# Exploring a minibinder's interface with glutathione peroxidase 7

The starting design is a 70-residue minibinder that rests its second helix, the following loop and part of its third helix against glutathione peroxidase 7. All structures and binding effects here come from computation, not measurement, and may be mistaken.

Target sequence: MVAARAAAWLLLAAAACAPREQDFYDFKAVNIRGKLVSLEKYRGSVSLVVNVASECGFTDQHYRALQQLQRDLGPHHFNVLAFPCNQFGQQEPDSNKEIESFARRTYSVSFPMFSKIAVTGTGAHPAFKYLTETSGKEPTWNFWKYLVAPDGKVIGAWDPTVSVEEIRPQITALVRKLILKKREDL

Starting design: QKYSEEEIEELKKELKELSKGGKLTKIERNFVKYFIKSPKKYKWTNKEIKALKEIADELYEQKIERLKSQ

Modelled complex:
């Protein structure tokens, strides 16, 4: 009887002490200027994570809409997190410096940009492996979009044919909910 | 852009038909899929349209080869 109760206590204690599951904001990434940064800095905000390319038919409309979204909602409660990737049609061939220059000069980008990565396959960046595994949706072309909640969990994923404008109502609702929750916690 | 909206829409129709029963790599299949599904407002580069036309040519050759074996 005592041994069985002690075993039950150990099992309950083990579950209570289990490390929390890793989420998106637990990863690190190299920003587009070559500095290793923790994505933890975005925890508590809503993130739209996008694999981008400069030479794609989806580029112009996405960059314009992503920048407008960032201007309207960022940076305190929302950020676009853009990860250049050359895996789809080799449409991001240039250096990180050239990618940043293009985005800033052509679209006045003010959202965070990261160094070019792989997003699918065995060499995929761990943060994108997390997005794929938890959403069940692999990035299969340029401009997949993943919506990440303030707690780091993936709550939406869309292929390049779904516009930023179609996603905006869901993002705006989350940001509003976040602002109201933060006011309640003060 | 050298290609008119009409030319681009015709290419979408052609690829949709040719891709039935054809073999493409995973990359090519995704490219064609998202091209066909894309809104008309999206501006496709001349390099992309050239690549899609080459895919259409490959699918057409595959179709002809299948018809020869019937």
């Amino acid at each position: 009887m005592v041994a069985a109760r002690a075993a039950a206590w150990l099992l309950l204690a083990a579950a209570a002490c289990a490390p929390r599951e890793q989420d998106f904001y637990d990863f690190k990434a190299v920003n587009i200027r070559g500095k290793l940064v923790s994505l933890e800095k975005y925890r508590g905000s809503v993130s739209l994570v996008v694999n981008v390319a400069s030479e794609c038919g989806f580029t112009d409309q996405h960059y314009r809409a992503l920048q407008q979204l960032q201007r309207d909602l960022g940076p305190h409660h929302f950020n676009v997190l853009a990860f250049p990737c050359n895996q789809f049609g080799q449409q991001e061939p240039d250096s990180n410096k050239e990618i940043e220059s293009f985005a800033r000069r052509t679209y006045s980008v003010s959202f965070p940009m990261f160094s070019k990565i792989a997003v699918t396959g065995t060499g995929a960046h761990p943060a994108f492996k997390y997005l794929t595994e938890t959403s069940g949706k692999e990035p299969t072309w340029n401009f997949w979009k993943y919506l990440v909640a303030p707690d780091g969990k993936v709550i939406g994923a869309w292929d390049p044919t779904v516009s930023v404008e179609e996603i905006r109502p869901q993002i705006t609702a989350l940001v509003r909910k976040l602002i109201l929750k933060k006011r309640e916690d003060l | 852009q050298k290609y008119s909206e009409e030319e681009i829409e015709e290419l979408k129709k052609e690829l949709k038909e040719l891709s039935k029963g054809g073999k493409l790599t995973k990359i090519e299949r995704n490219f064609v899929k998202y091209f066909i599904k894309s809104p008309k407002k999206y501006k496709w580069t001349n390099k992309e349209i050239k690549a899609l036309k080459e895919i259409a040519d490959e699918l057409y050759e595959q179709k002809i080869e299948r018809l020869k074996s019937q």

Along helix 2, binder Y34 sits among target F58, T140, W141, D159, P160 and T161, and hydrogen bonds to T140. Binder F31 leans on target W141, while binder N30 hydrogen bonds to the backbone of target T140. Salt bridges join binder K26 to target E138 and binder K37 to target D159.

In the binder's loop, S38, Y42 and W44 gather around target F58, and K41 touches target Q61. From helix 3, binder E48 reaches target C56, G57 and Q91.

Each variant makes one substitution in the working design, meaning the best design so far. At first, that is the starting design.

## F to V at position 31

This substitution is predicted to weaken binding sharply. Binder F31 lays its ring against target W141, whereas the valine variant cannot be placed reliably on the target. Valine is hydrophobic too, but it is probably too short to cover the tryptophan, and its branched shape is less suited to a helix. F31 stays.

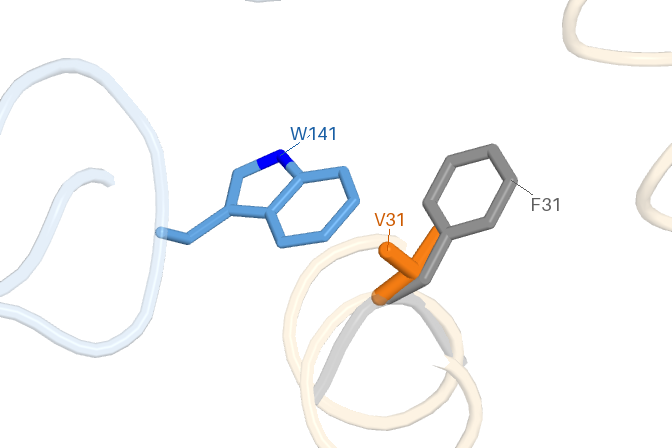
F to V at position 31, overlaid on the earlier design's pose, with the old side chain in gray, the new one in orange and target W141 in blue. In every panel, a dashed line is a polar contact in that particular model; the description keeps to bonds found in a majority of the models.

## Y to H at position 34

The calculation strongly disfavors histidine. Binder Y34 spans the patch from target F58 and W141 to P160 while hydrogen bonding to target T140, and without it no dependable arrangement emerges. Histidine can form hydrogen bonds, but its smaller, more polar ring probably cannot match tyrosine's reach and packing. The working design keeps Y34.

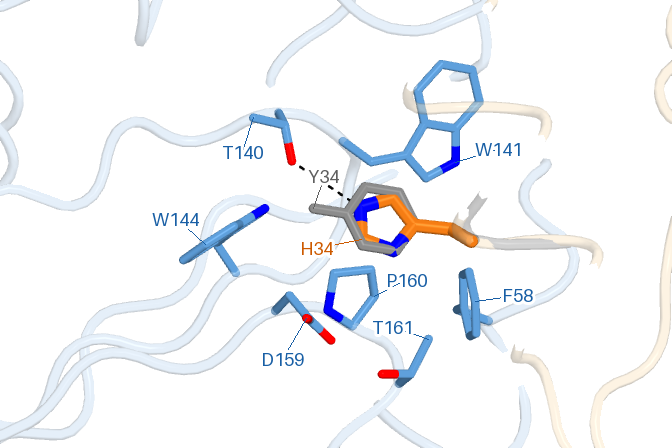
Y to H at position 34, among target residues including F58, T140, W141 and P160.

## E to D at position 48

Aspartate is expected to reduce affinity. Binder E48 touches target C56 and hydrogen bonds to target Q91 and the G57 backbone; how the variant would sit is uncertain. Aspartate keeps the charge but is one carbon shorter, which suggests that the carboxylate needs glutamate's length to meet its partners. E48 is retained.

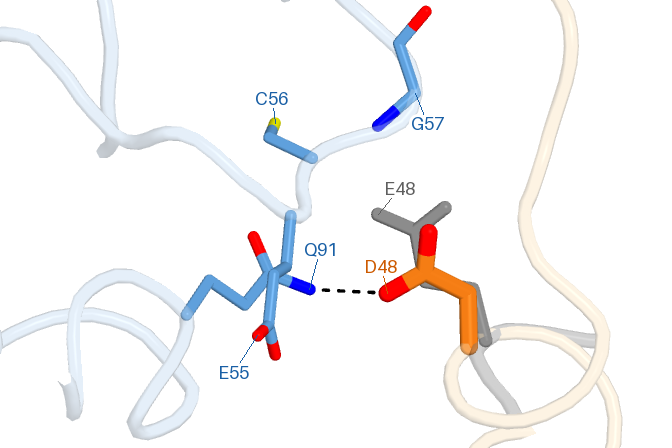
E to D at position 48, with target E55, C56, G57 and Q91.

## N to Q at position 30

The predicted effect is negative. Glutamine still touches target T140 and now reaches W141, but it loses asparagine's hydrogen bond to the T140 backbone. The salt bridge from binder K26 to target E138 also disappears. The extra carbon may carry the amide past its partner, a cost the added packing does not seem to repay. N30 remains.

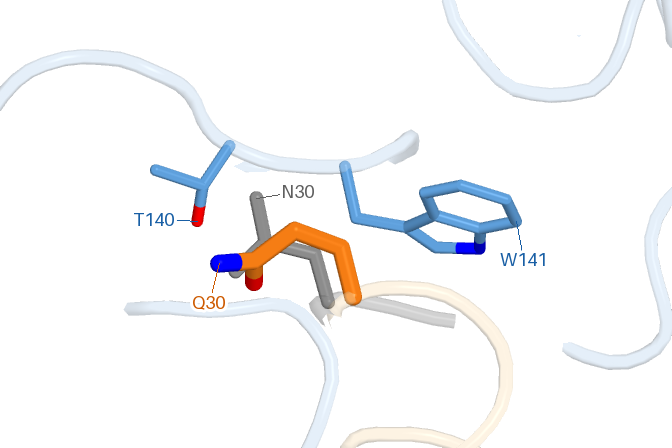
N to Q at position 30, beside target T140 and W141.

## Y to L at position 34

Leucine is predicted to weaken binding. It keeps tyrosine's contacts with target W141, D159 and P160, but gives up F58, T161 and the hydrogen bond to T140. Elsewhere, binder N30 loses its bond to the target T140 backbone, and binder W44 no longer meets target G57. A smaller residue here appears to loosen the wider interface, and the variant is set aside.

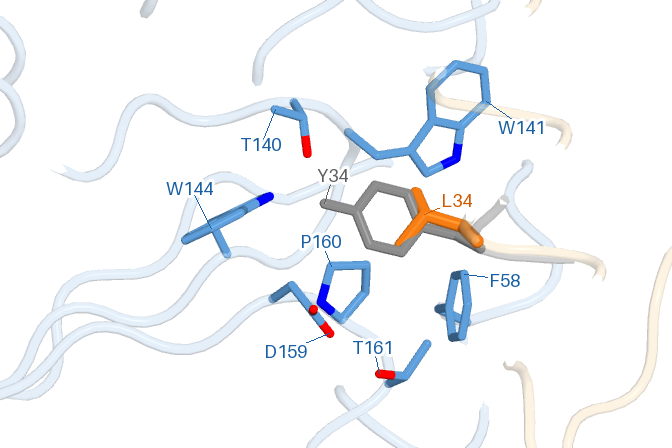
Y to L at position 34, with target residues including F58, T140, W141, D159 and P160.

## W to H at position 44

This variant is disfavored by the calculation. Binder W44 covers target G57 and F58, but the histidine version has no trustworthy placement to compare. Glycine has no side chain and leaves its backbone open to a broad, flat ring, so the smaller histidine plausibly covers too little. W44 stays.

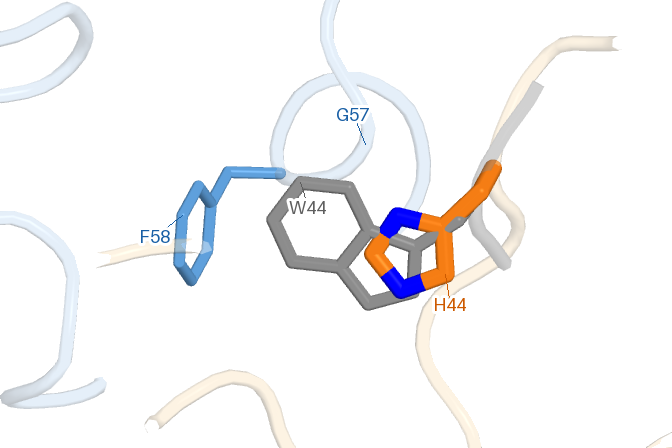
W to H at position 44, next to target G57 and F58.

## F to N at position 31

A large loss of affinity is expected with asparagine. The phenylalanine ring that rests on target W141 is gone, and the binder's position becomes uncertain. A short polar amide is probably a poor partner for tryptophan. Together with the valine result, this points to a need for both reach and nonpolar surface, and F31 is kept.

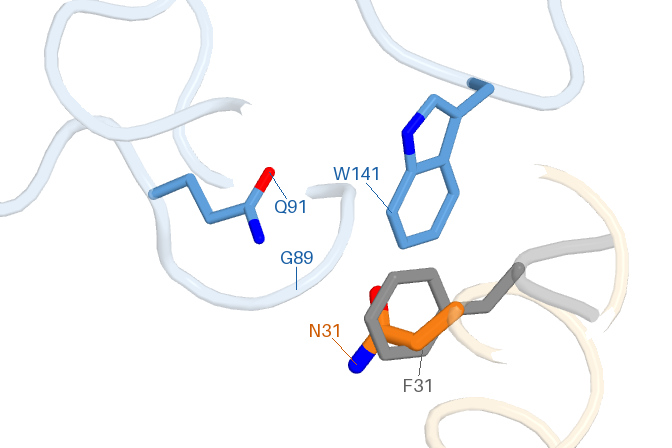
F to N at position 31, with target G89, Q91 and W141.

## N to D at position 46

Predicted binding is essentially unchanged. Neither residue makes a lasting contact with the target from this helix 3 position. The salt bridge between binder K26 and target E138 drops out at no evident cost, suggesting that it contributes little. With nothing gained, the working design keeps N46.

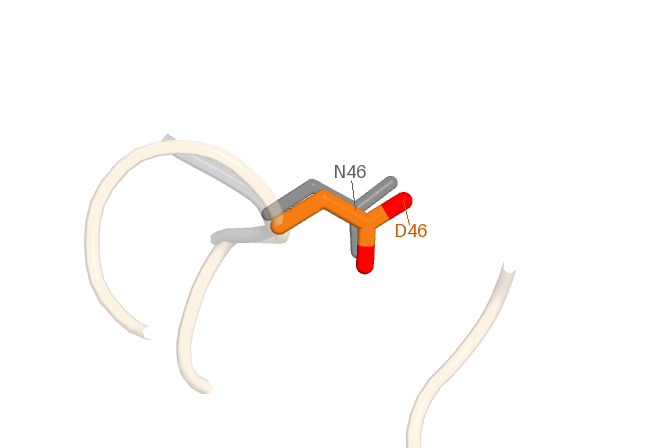
N to D at position 46, with no target residue close enough to draw.

## Y to F at position 34

The predicted effect is strongly negative. Phenylalanine lacks only the hydroxyl of binder Y34, yet the variant finds no convincing fit on the target. That implicates the hydrogen bond to target T140 as an important anchor, since the ring alone does not appear to suffice. Y34 remains.

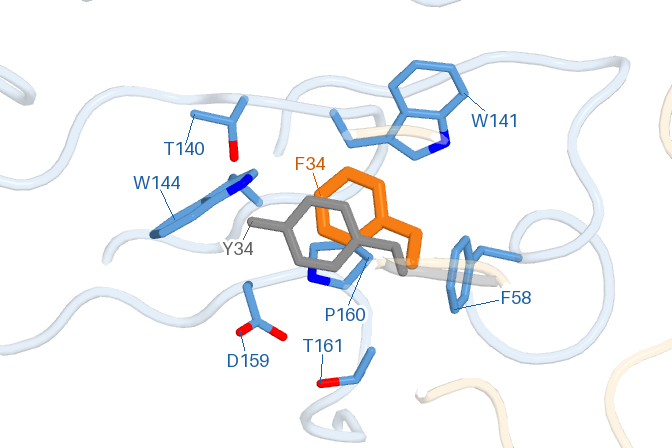
Y to F at position 34, overlaid on the earlier design's pose, with target residues including T140, W141 and D159.

## Y to M at position 34

Methionine is expected to reduce affinity. It is flexible and hydrophobic but unlikely to replace tyrosine's hydrogen bond to target T140, and its own contacts cannot be assigned reliably. The contacts do not explain why methionine and leucine fare less badly than phenylalanine and histidine. Tyrosine again stays.

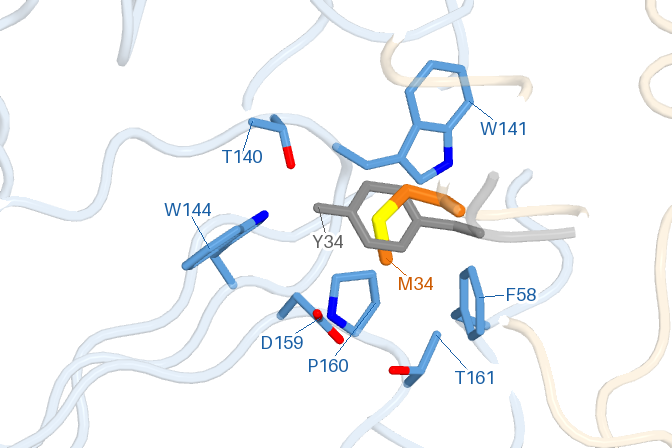
Y to M at position 34, among target residues including F58, T140, W141 and T161.

## S to W at position 38

Tryptophan is predicted to weaken binding greatly. Binder S38 tucks against target F58, while the variant has no well-defined position on the target. Binder Y34, Y42 and W44 already surround that same phenylalanine, so there is probably no room for another large ring. The substitution is dropped.

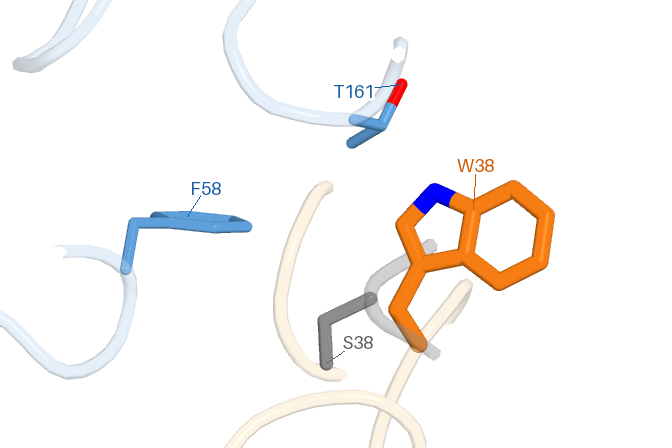
S to W at position 38, beside target F58 and T161.

## Y to F at position 42

Phenylalanine is predicted to strengthen binding. It touches target F58, Q61 and H62 just as tyrosine does, although binder K41 loses its contact with target Q61. Unlike binder Y34, Y42 makes no hydrogen bond to the target, so removing its hydroxyl may spare the cost of partly burying an unpaired polar group. F42 enters the working design.

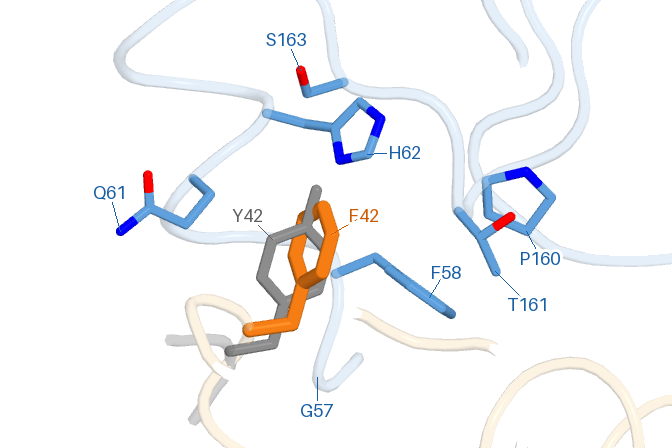
Y to F at position 42, with target residues including F58, Q61 and H62.

## F to M at position 31

The calculation finds little to choose between this variant and the working design. Methionine takes over the contact with target W141, and binder N30 now touches that tryptophan as well. Set against valine and asparagine, this suggests that a long nonpolar side chain is enough, aromatic or not. F31 stays, as methionine offers no clear advantage.

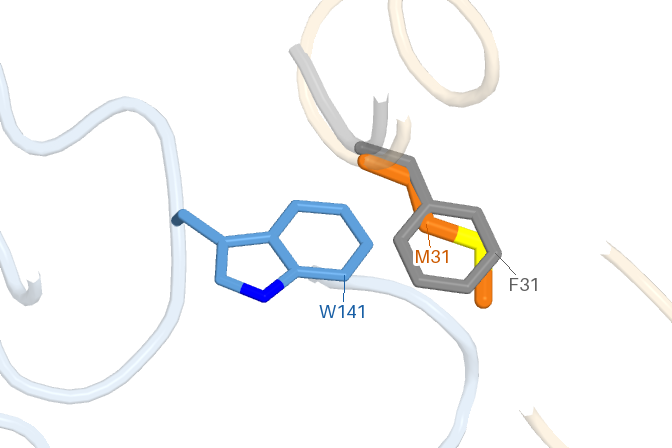
F to M at position 31, next to target W141.

## S to A at position 38

Alanine is expected to enhance affinity. It keeps serine's contact with target F58 while shedding a hydroxyl. A methyl group probably suits this aromatic neighborhood better, and it fits the tight space implied by the tryptophan variant. A38 joins F42 in the working design.

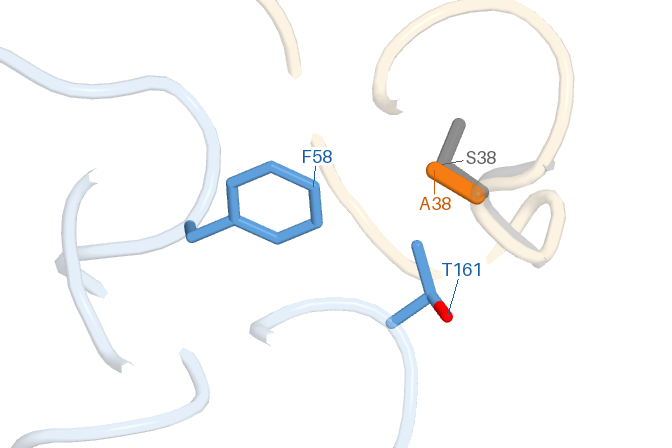
S to A at position 38, beside target F58 and T161.

## K to L at position 53

The predicted effect is positive. Neither lysine nor leucine holds a persistent contact with the target, so the interface offers no direct explanation. Leucine might steady helix 3 or its packing within the binder, though that is conjecture. L53 is carried forward with A38 and F42.

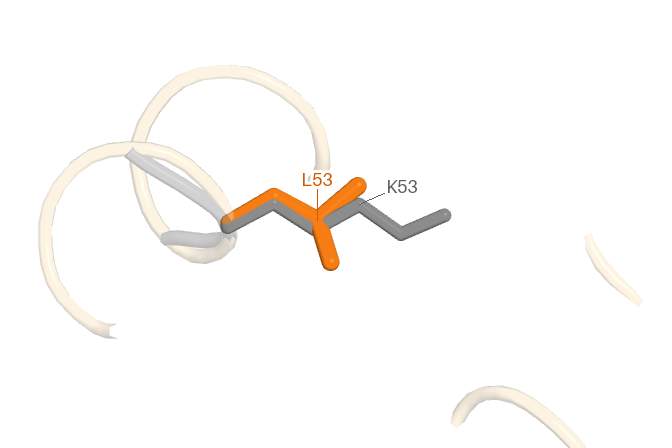
K to L at position 53, with no target residue near enough to show.

## E to K at position 48

Reversing this charge is heavily disfavored by the calculation. In the working design, binder E48 touches target C56 and hydrogen bonds to target Q91 and the G57 backbone. With lysine, no credible complex emerges. Its amine cannot accept hydrogen bonds as a carboxylate does, so the site seems to need glutamate's chemistry as well as its length. E48 is retained.

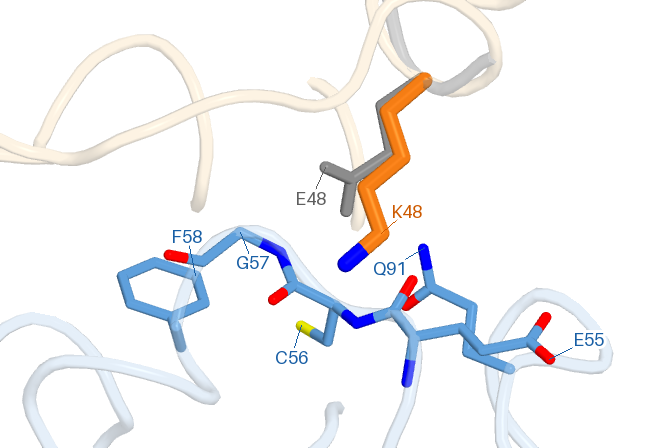
E to K at position 48, overlaid on the earlier design's pose, with target E55, C56, G57, F58 and Q91.

## K to R at position 37

Arginine is expected to reduce affinity substantially. It preserves the salt bridge to target D159 but loses lysine's packing against target T161. Its broad, flat tip may fit this spot less well, although the visible change hardly accounts for so large an effect. The working design keeps K37.

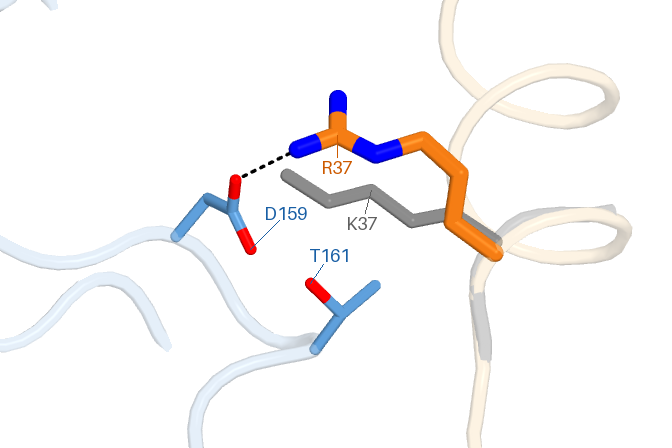
K to R at position 37, with target D159 and T161.

## I to V at position 27

The predicted effect is about neutral. Binder I27 touches target W141 in the working design, and valine maintains that contact with one carbon fewer. The extra carbon apparently matters little, and I27 stays.

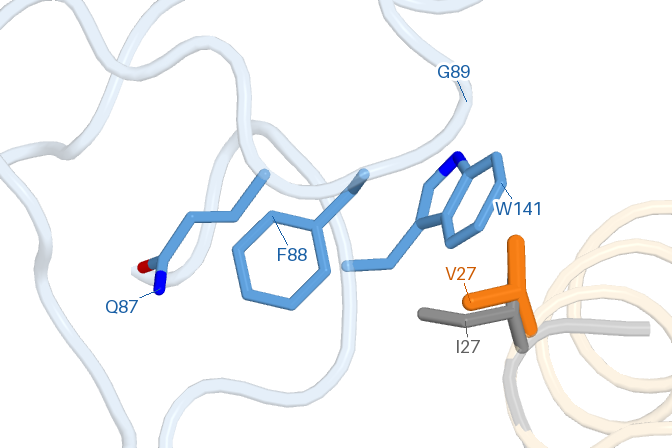
I to V at position 27, near target Q87, F88, G89 and W141.

## The resulting design

The best design overall combines S to A at position 38, Y to F at position 42 and K to L at position 53. The calculation favors it over the starting design by a wide margin, and its interface is predicted with confidence.

Final design: QKYSEEEIEELKKELKELSKGGKLTKIERNFVKYFIKAPKKFKWTNKEIKALLEIADELYEQKIERLKSQ

Most of the original contacts persist. At the edges, binder K41 now hydrogen bonds to target S163 and forms a salt bridge with target E165, while the bridge from binder K26 to target E138 is absent. No variant isolates the value of the new K41 contacts.

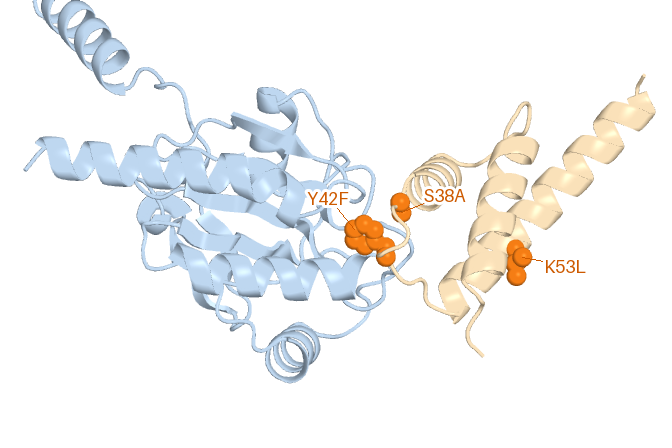
The whole final complex, with the target in pale blue, the binder in pale orange and the side chains changed from the start as orange spheres.

## What this target wants from a binder

The predictions favor nonpolar packing around target F58 and W141, held in place by well-positioned polar groups. At the center they favor tyrosine at binder position 34, which touches both rings and hydrogen bonds to target T140. Histidine, leucine, methionine and even phenylalanine fall short.

Against target W141, binder position 31 does best with a long hydrophobic side chain, phenylalanine or methionine, while position 27 accepts isoleucine or valine. Around target F58, the preferred binder residues are a small alanine at 38, phenylalanine at 42 and a broad tryptophan at 44. Away from the contacts, leucine is favored over lysine at binder position 53.

The polar contacts appear sensitive to side-chain length and shape. The calculation prefers binder N30 for the target T140 backbone, binder K37 for target D159 and T161, and binder E48 for target G57 and Q91. On these predictions, the changes to avoid in the binder are short side chains at 31, loss of the hydroxyl at 34, bulk at 38, a positive charge at 48, and even conservative swaps at 30, 37 and 48.